# Designing a minibinder against Marinobacterium GlcG

The target is protein GlcG from Marinobacterium.

Target sequence: MSIAICDAGGHLLQFCRMDGAFVGSADIAMRKANTSAMFNAPSGVLGELVRKKALTGFELSNDGLMLFGGGLPIRIDGELIGAIGVSGGSAEQDVDVATEALEVLQ

Starting minibinder: HDADARAAARRASNAELVERFLPLIRQAAENPDGVSPPFFELLVRIMRRLVRKYFPDDPERRREYDRALDELEAEFAQ

Computed backbone of the complex, before any changes:
């Protein structure tokens, strides 16, 4: 599992990876965080919107978006200050880790 | 049957996640130059919350993980 935190501009602030995490999980975690910061929305919600509105190709914008669950915006008093991205577990586990992180940070 | 087997597999996978989260925090405690104090505290607090979420009916296991995390926090503070 990989965990990434970025600022509101999408710049990486913190990153860690579990031993044995697949190599692509690091990039996916960073892109989930960037996606959530850039759109001020959960990455999974954006993925559902793309499917629902037939917006195939949207994920190629902004140098590549990651539209699966595990990215969440970090807000203080409604203001976007950054985002977290989690990858390498099941979809539910990635969201669980990201959700628990928000409970700590907000 | 199938629903029970899926629930058991999900619990085993969640238990494995928590078990692997501890070495991540241990590595951070032993090599603090790569992990800021606020980020270390975030990782510990995430793990405490996951332990409560994934082991709601196992207070002994929750206490074991809490003790291990307490030791790692003390080590990081040094």
């Amino acid at each position: 599992m990989s965990i990434a935190i970025c600022d509101a501009g999408g710049h990486l602030l913190q990153f860690c990876r579990m031993d044995g995490a697949f190599v692509g999980s690091a990039d996916i975690a960073m892109r989930k965080a960037n996606t959530s910061a850039m759109f001020n929305a959960p990455s999974g919600v954006l993925g559902e919107l793309v499917r629902k509105k037939a917006l195939t190709g949207f994920e190629l914008s902004n140098d590549g978006l990651m539209l699966f669950g595990g990215g969440l915006p970090i807000r203080i008093d409604g203001e976007l200050i950054g985002a977290i991205g989690v990858s390498g577990g099941s979809a539910e586990q990635d969201v669980d880790v990201a959700t628990e992180a928000l409970e700590v940070l907000q | 049957h199938d629903a029970d087997a899926r629930a058991a597999a999900r619990r085993a996978s969640n238990a494995e996640l928590v078990e692997r989260f501890l070495p991540l925090i241990r590595q951070a405690a032993e090599n603090p130059d790569g992990v800021s104090p606020p980020f270390f505290e975030l990782l510990v607090r995430i793990m405490r919350r996951l332990v409560r979420k994934y082991f709601p009916d196992d207070p002994e296991r929750r206490r074991e993980y809490d003790r291990a995390l307490d030791e790692l926090e003390a080590e990081f503070a040094q």

The structures and the changes in binding described here all come from computation, with none measured in the lab.

## L24Y

In the binder's first helix, L24 rests against target residues C16 and M18. What happens when it becomes tyrosine?

Prediction: The variant binds more weakly than the starting design, which remains the reference. Y24 also reaches target R17, but the binder's F21 and L43 lose touch with I3 and C16, respectively. The larger ring may disturb the packing around it.

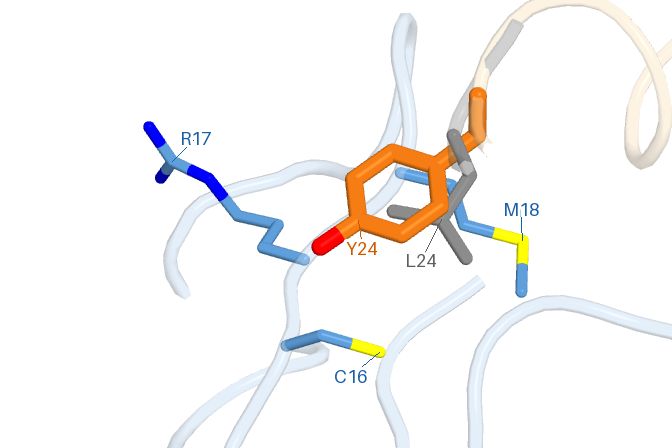
L24Y beside target C16, R17 and M18, with the old side chain in gray, the new one in orange and target residues in blue. Throughout, dashed lines are the polar contacts of just the one model drawn; the text counts only contacts that most of the models share.

## L17Y

The binder's L17, also in the first helix, touches target M1 and Q93. How does tyrosine fare here?

Prediction: Binding is stronger, and L17Y becomes the reference. Y17 keeps both contacts, adds G89 and V97, and hydrogen-bonds to target D94. The binder's R20 also gains a hydrogen bond to the G88 backbone. This partly polar patch probably welcomes a side chain with a polar tip.

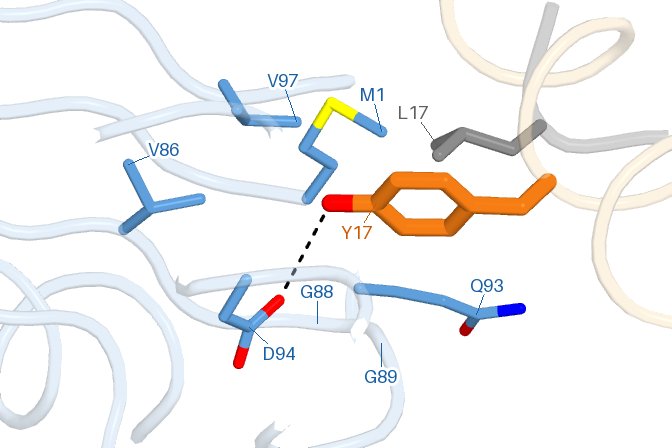
L17Y with target M1, G89, Q93, D94, V97 and nearby residues.

## L50K

In the binder's second helix, L50 lies against target D96. Does lysine suit a position next to this acid?

Prediction: L50K greatly diminishes binding, even though K50 forms salt bridges with target D96 and E100. The binder's K53 and Y54 stop packing against D96. Those charge pairs may not repay the cost of drawing lysine out of water, close to the already positive R49 and K53.

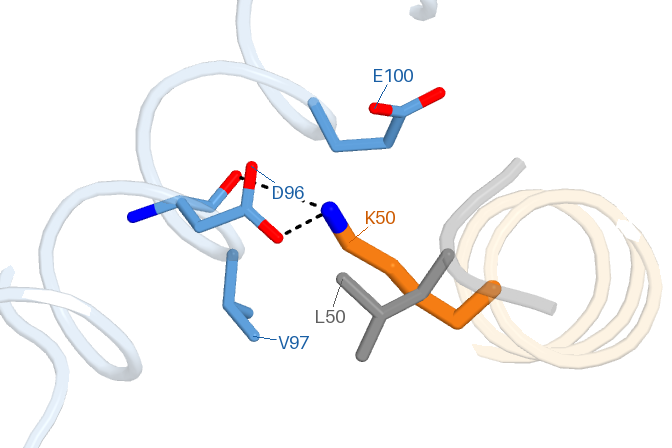
L50K with target D96, V97 and E100.

## F39W

F39, in the binder's second helix, covers the target strand residues I3, I5, Q14, F15 and C16. What does tryptophan do in its place?

Prediction: The variant is a much poorer binder. W39 loses target F15, while the binder's L42 and L50 come away from A101 and D96. The wider ring probably shifts the helix out of its fit.

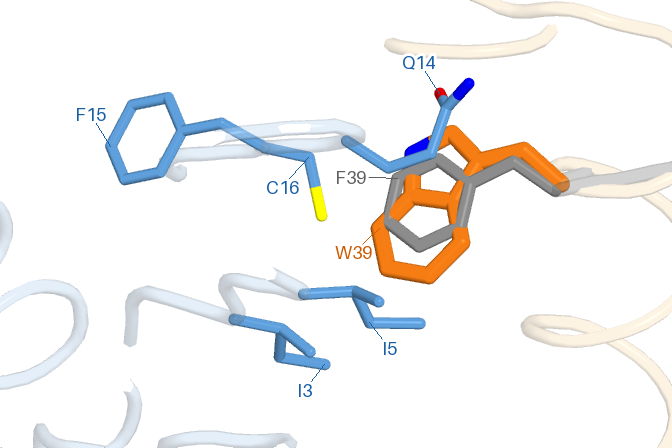
F39W with target I3, I5, Q14, F15 and C16.

## F21A

The binder's F21 nestles among target M1, I3 and V97. Can alanine stand in for it?

Prediction: F21A strongly destabilizes the complex. A21 only grazes M1, and the hydrogen bonds from binder Y17 to D94 and from R20 to G88 disappear. The ring seems both to fill a hydrophobic hollow and to steady its neighbors.

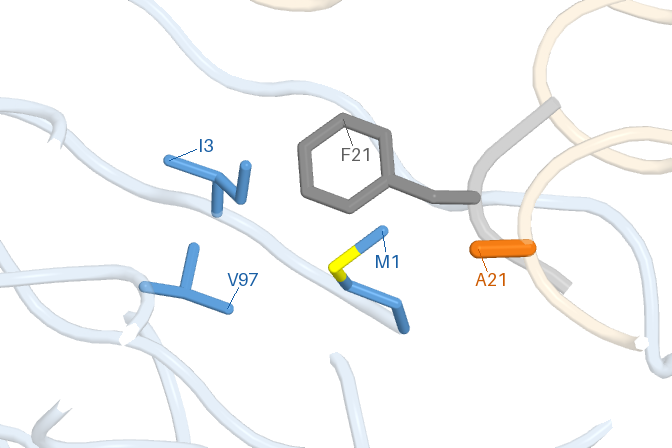
F21A with target M1, I3 and V97.

## A28L

A28, in the binder's first helix, has no lasting contact with the target. Does the longer leucine make a difference?

Prediction: Binding is essentially unchanged, and the reference keeps alanine. L28 reaches target C16, but the binder's L43 loses that same partner and F21 loses I3. The gain and the losses may simply cancel.

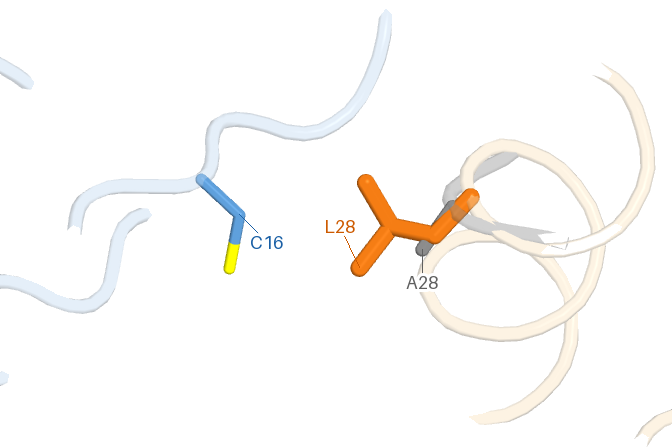
A28L with target C16.

## I46V

The binder's I46 sits against V97, E100 and A101 on a target helix. What follows from shortening it to valine?

Prediction: The variant binds about as well as the reference and is not carried forward. V46 touches the same residues, suggesting that isoleucine's extra carbon contributes little.

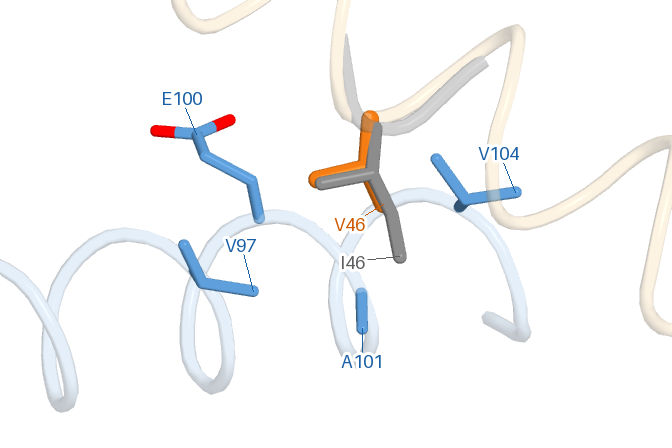
I46V with target V97, E100, A101 and V104.

## Y17V

The reference's Y17 touches target M1, G89, Q93 and V97 and hydrogen-bonds to D94. How does valine compare?

Prediction: Binding is weaker. V17 retains only Q93, and the binder's L43 loses C16. Valine has no hydrogen-bonding group to offer this patch, and its branching next to the backbone may also suit the helix poorly.

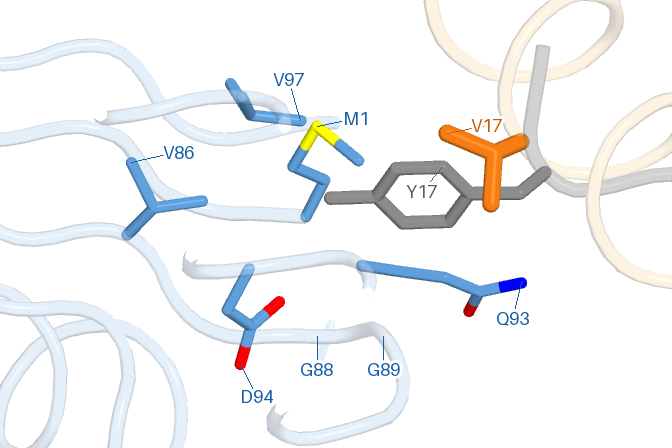
Y17V with target M1, G89, Q93, D94, V97 and nearby residues.

## N14H

In the binder's first helix, N14 hydrogen-bonds to target Q93. What changes with histidine?

Prediction: The variant binds far more weakly. H14 merely brushes target E92, Q93 and D96, and the binder's R20 loses its bond to the G88 backbone. In this reference, asparagine's hydrogen bond may help hold the helix in position.

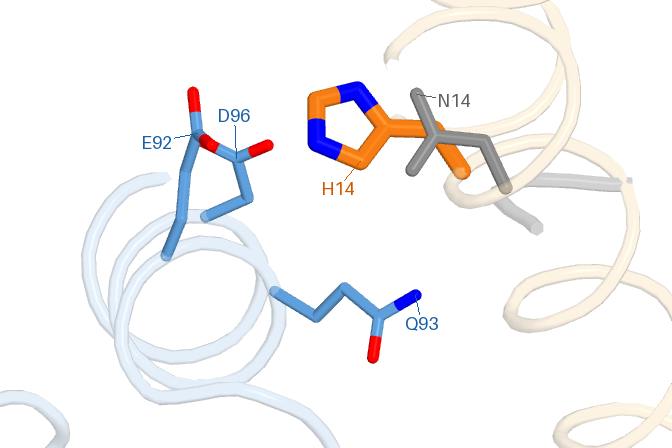
N14H with target E92, Q93 and D96.

## L50V

The binder's L50 contacts target D96. How does the smaller, still nonpolar valine perform?

Prediction: Binding stays about level, so leucine is retained. V50 trades D96 for target V97 and E100. Set beside the lysine variant, this suggests that staying nonpolar matters more here than the exact partners.

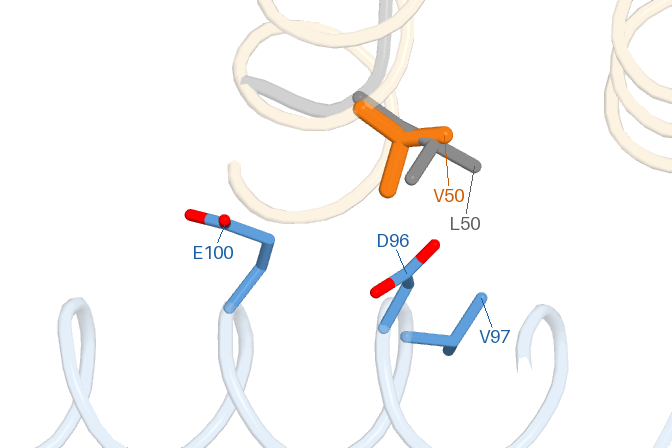
L50V with target D96, V97 and E100.

## Y17I

The binder's Y17 spans target M1, G89, Q93 and V97, with its hydroxyl bonded to D94. What is the effect of isoleucine?

Prediction: Y17I sharply diminishes binding. I17 touches only Q93, the binder's N14 loses its hydrogen bond to that residue, and L42 and L43 lose A101 and C16. Isoleucine shares valine's branching and lack of a polar group, so the same drawbacks probably apply.

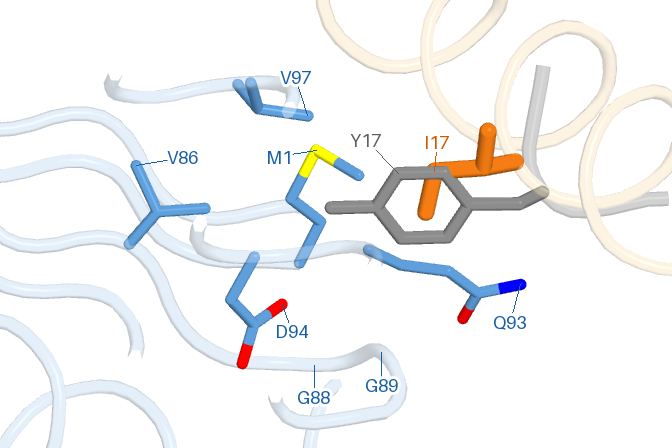
Y17I with target M1, G89, Q93, D94, V97 and nearby residues.

## Q27Y

The binder's Q27 lies against the target loop at M18 and D19 and hydrogen-bonds to the backbone of R17 and D19. Can tyrosine take on that role?

Prediction: The variant is a poorer binder. Y27 still touches M18 and D19, but the backbone hydrogen bonds are gone. Glutamine's amide, which can both donate and accept them, appears to match this stretch better than a rigid ring does.

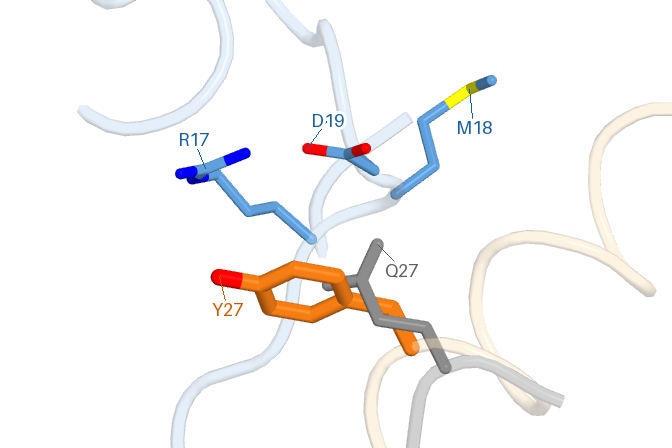
Q27Y with target R17, M18 and D19.

## Y17N

Binder Y17 contacts target M1, G89, Q93 and V97 and bonds to D94. What happens with the small, polar asparagine?

Prediction: Y17N boosts binding and becomes the reference. N17 touches only target Q93, but hydrogen-bonds to its backbone. Nearby, the binder's R20 gives up G88 for contact with M1 and a salt bridge to D94, while E16 gains a hydrogen bond to Q93 and N14 loses one.

Asparagine may anchor the helix while leaving room for arginine to reach D94. Across the residues tried at position 17, hydrogen bonding seems to count for more than size.

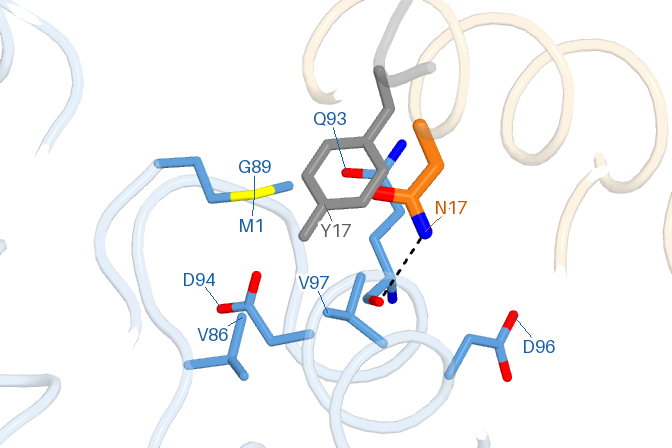
Y17N with target M1, G89, Q93, D94, V97 and nearby residues.

## Y54W

In the binder's second helix, Y54 leans on target D96 and hydrogen-bonds to it. Is tryptophan a suitable replacement?

Prediction: Binding is much weaker. W54 still bonds to D96 and also touches target Q93, while the binder's E16 loses its hydrogen bond to Q93. The bulkier ring may intrude on that polar network, though the contacts hardly account for so large a drop.

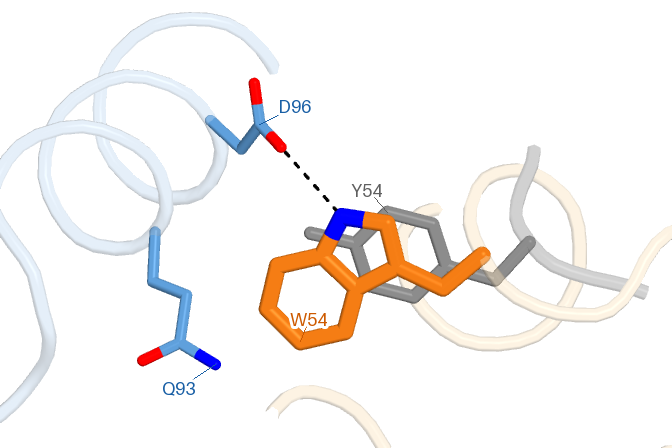
Y54W with target Q93 and D96.

## L50K alongside N17

In the current reference, binder L50 touches target D96 and E100. How does lysine behave in this setting?

Prediction: The substitution again strongly destabilizes the complex. K50 forms a salt bridge with D96, but the binder's E16 and N17 lose their hydrogen bonds to Q93, and R20 leaves M1. In both settings, a charge pair seems a poor exchange for leucine's nonpolar bulk.

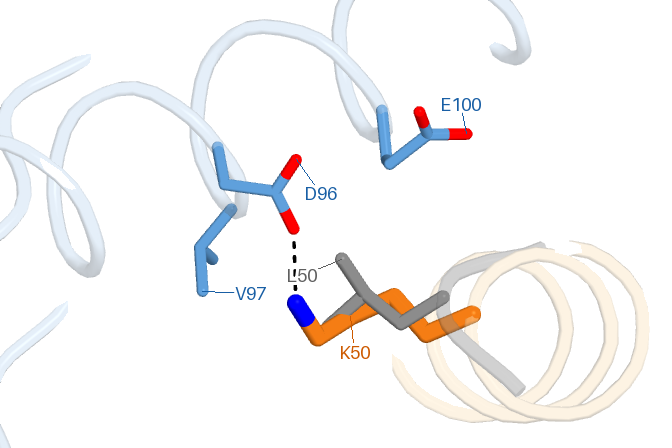
L50K with target D96, V97 and E100.

## I46V alongside N17

Binder I46 still meets target V97, E100 and A101. Does valine change anything with asparagine at position 17?

Prediction: Binding is again much the same, and isoleucine stays. V46 preserves those contacts, which supports the idea that this site tolerates a slightly smaller side chain of similar shape.

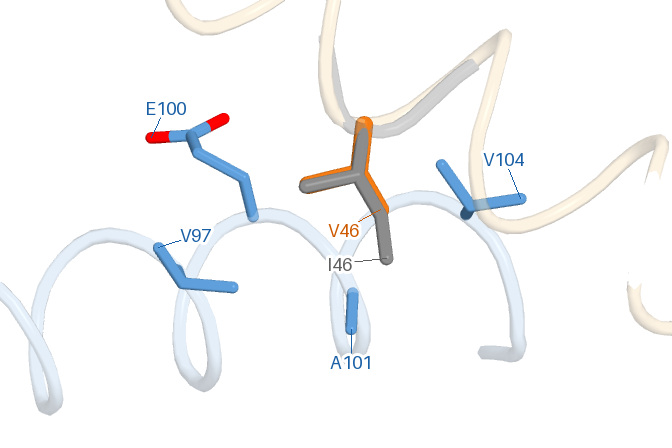
I46V with target V97, E100, A101 and V104.

## I46L

Leucine has the same atoms as isoleucine but branches farther from the backbone. How does it fare in place of binder I46, against target V97, E100 and A101?

Prediction: The variant binds far more weakly. L46 has the same partners, yet the binder's first helix loses the salt bridge from R10 to E92 and the hydrogen bonds from E16 and N17 to Q93. Branching near the backbone, which isoleucine and valine share, may be what seats the binder here.

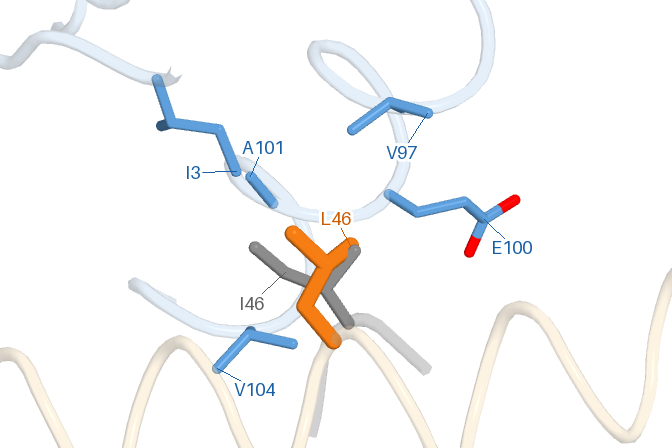
I46L with target I3, V97, E100, A101 and V104.

## L42S

The binder's L42 contacts V104 and L105 at the end of the target helix. What does a small, polar serine do there?

Prediction: Binding hardly changes, and the reference keeps leucine. S42 only skims those residues, while the binder's I46 picks up V104. That may compensate, or the leucine contacts may be worth little.

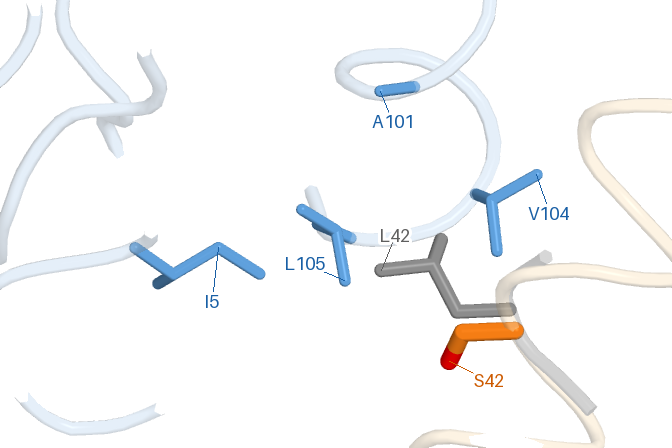
L42S with target I5, A101, V104 and L105.

## N14H alongside N17

Binder N14 now makes only glancing contact with target D96. What does histidine do in this setting?

Prediction: Binding is about the same, and the substitution is not kept. H14 has no persistent target contact. The earlier penalty probably vanishes because N14 no longer has a hydrogen bond to Q93 to lose, a reminder that a position's importance can depend on its neighbors.

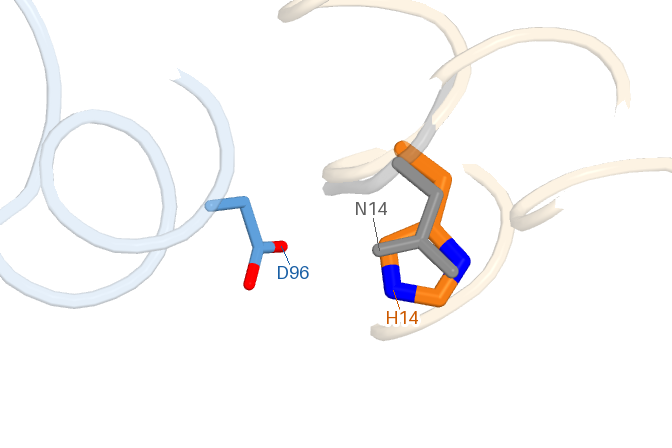
N14H with target D96.

## The final design

The best design is the Y17N variant. It differs from the start only by L17N, reached by way of tyrosine. It is predicted to bind more tightly than the starting design, and its interface is modelled with confidence.

Final sequence: HDADARAAARRASNAENVERFLPLIRQAAENPDGVSPPFFELLVRIMRRLVRKYFPDDPERRREYDRALDELEAEFAQ

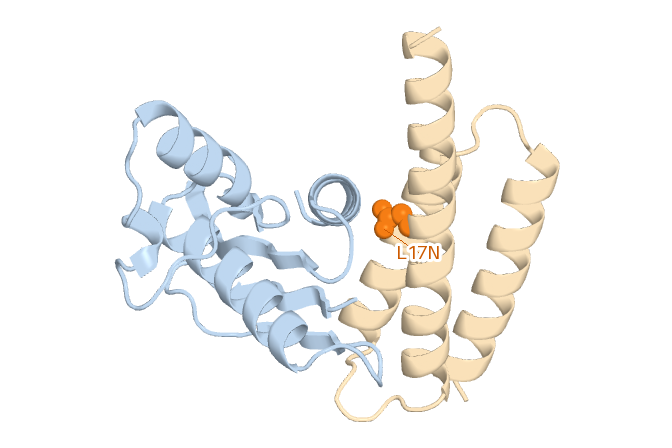
The final complex, with the target in pale blue, the binder in pale orange and the side chain that differs from the start as orange spheres.

## What GlcG wants from a binder

The predictions favor a closely fitted hydrophobic core. Binder F21 covers target M1, I3 and V97, while F39 and L24 lie over the strands around C16. Shrinking F21 to alanine or enlarging F39 to tryptophan carries a large predicted cost, and tyrosine at 24 also does worse. Along the target helix, position 46 favors isoleucine or valine over leucine. Position 50 accepts leucine or valine but fares badly with lysine, despite the acids nearby.

Around that core, the predictions favor well-placed polar groups. Position 17 does best with asparagine bonding to the target's Q93 backbone, followed by tyrosine, while valine and isoleucine are best avoided. Glutamine at 27 suits the backbone of target R17 and D19, and tyrosine at 54 suits D96 better than tryptophan does. In the final model, binder R10, R20, R49 and K53 also pair with target acids, though none was substituted to test its contribution.

Positions 28 and 42 tolerate the substitutions tried, as does position 14 once N17 is present. Elsewhere, an added contact or salt bridge is no guarantee of stronger predicted binding, especially when it comes at the expense of the core packing or the hydrogen bonds to Q93.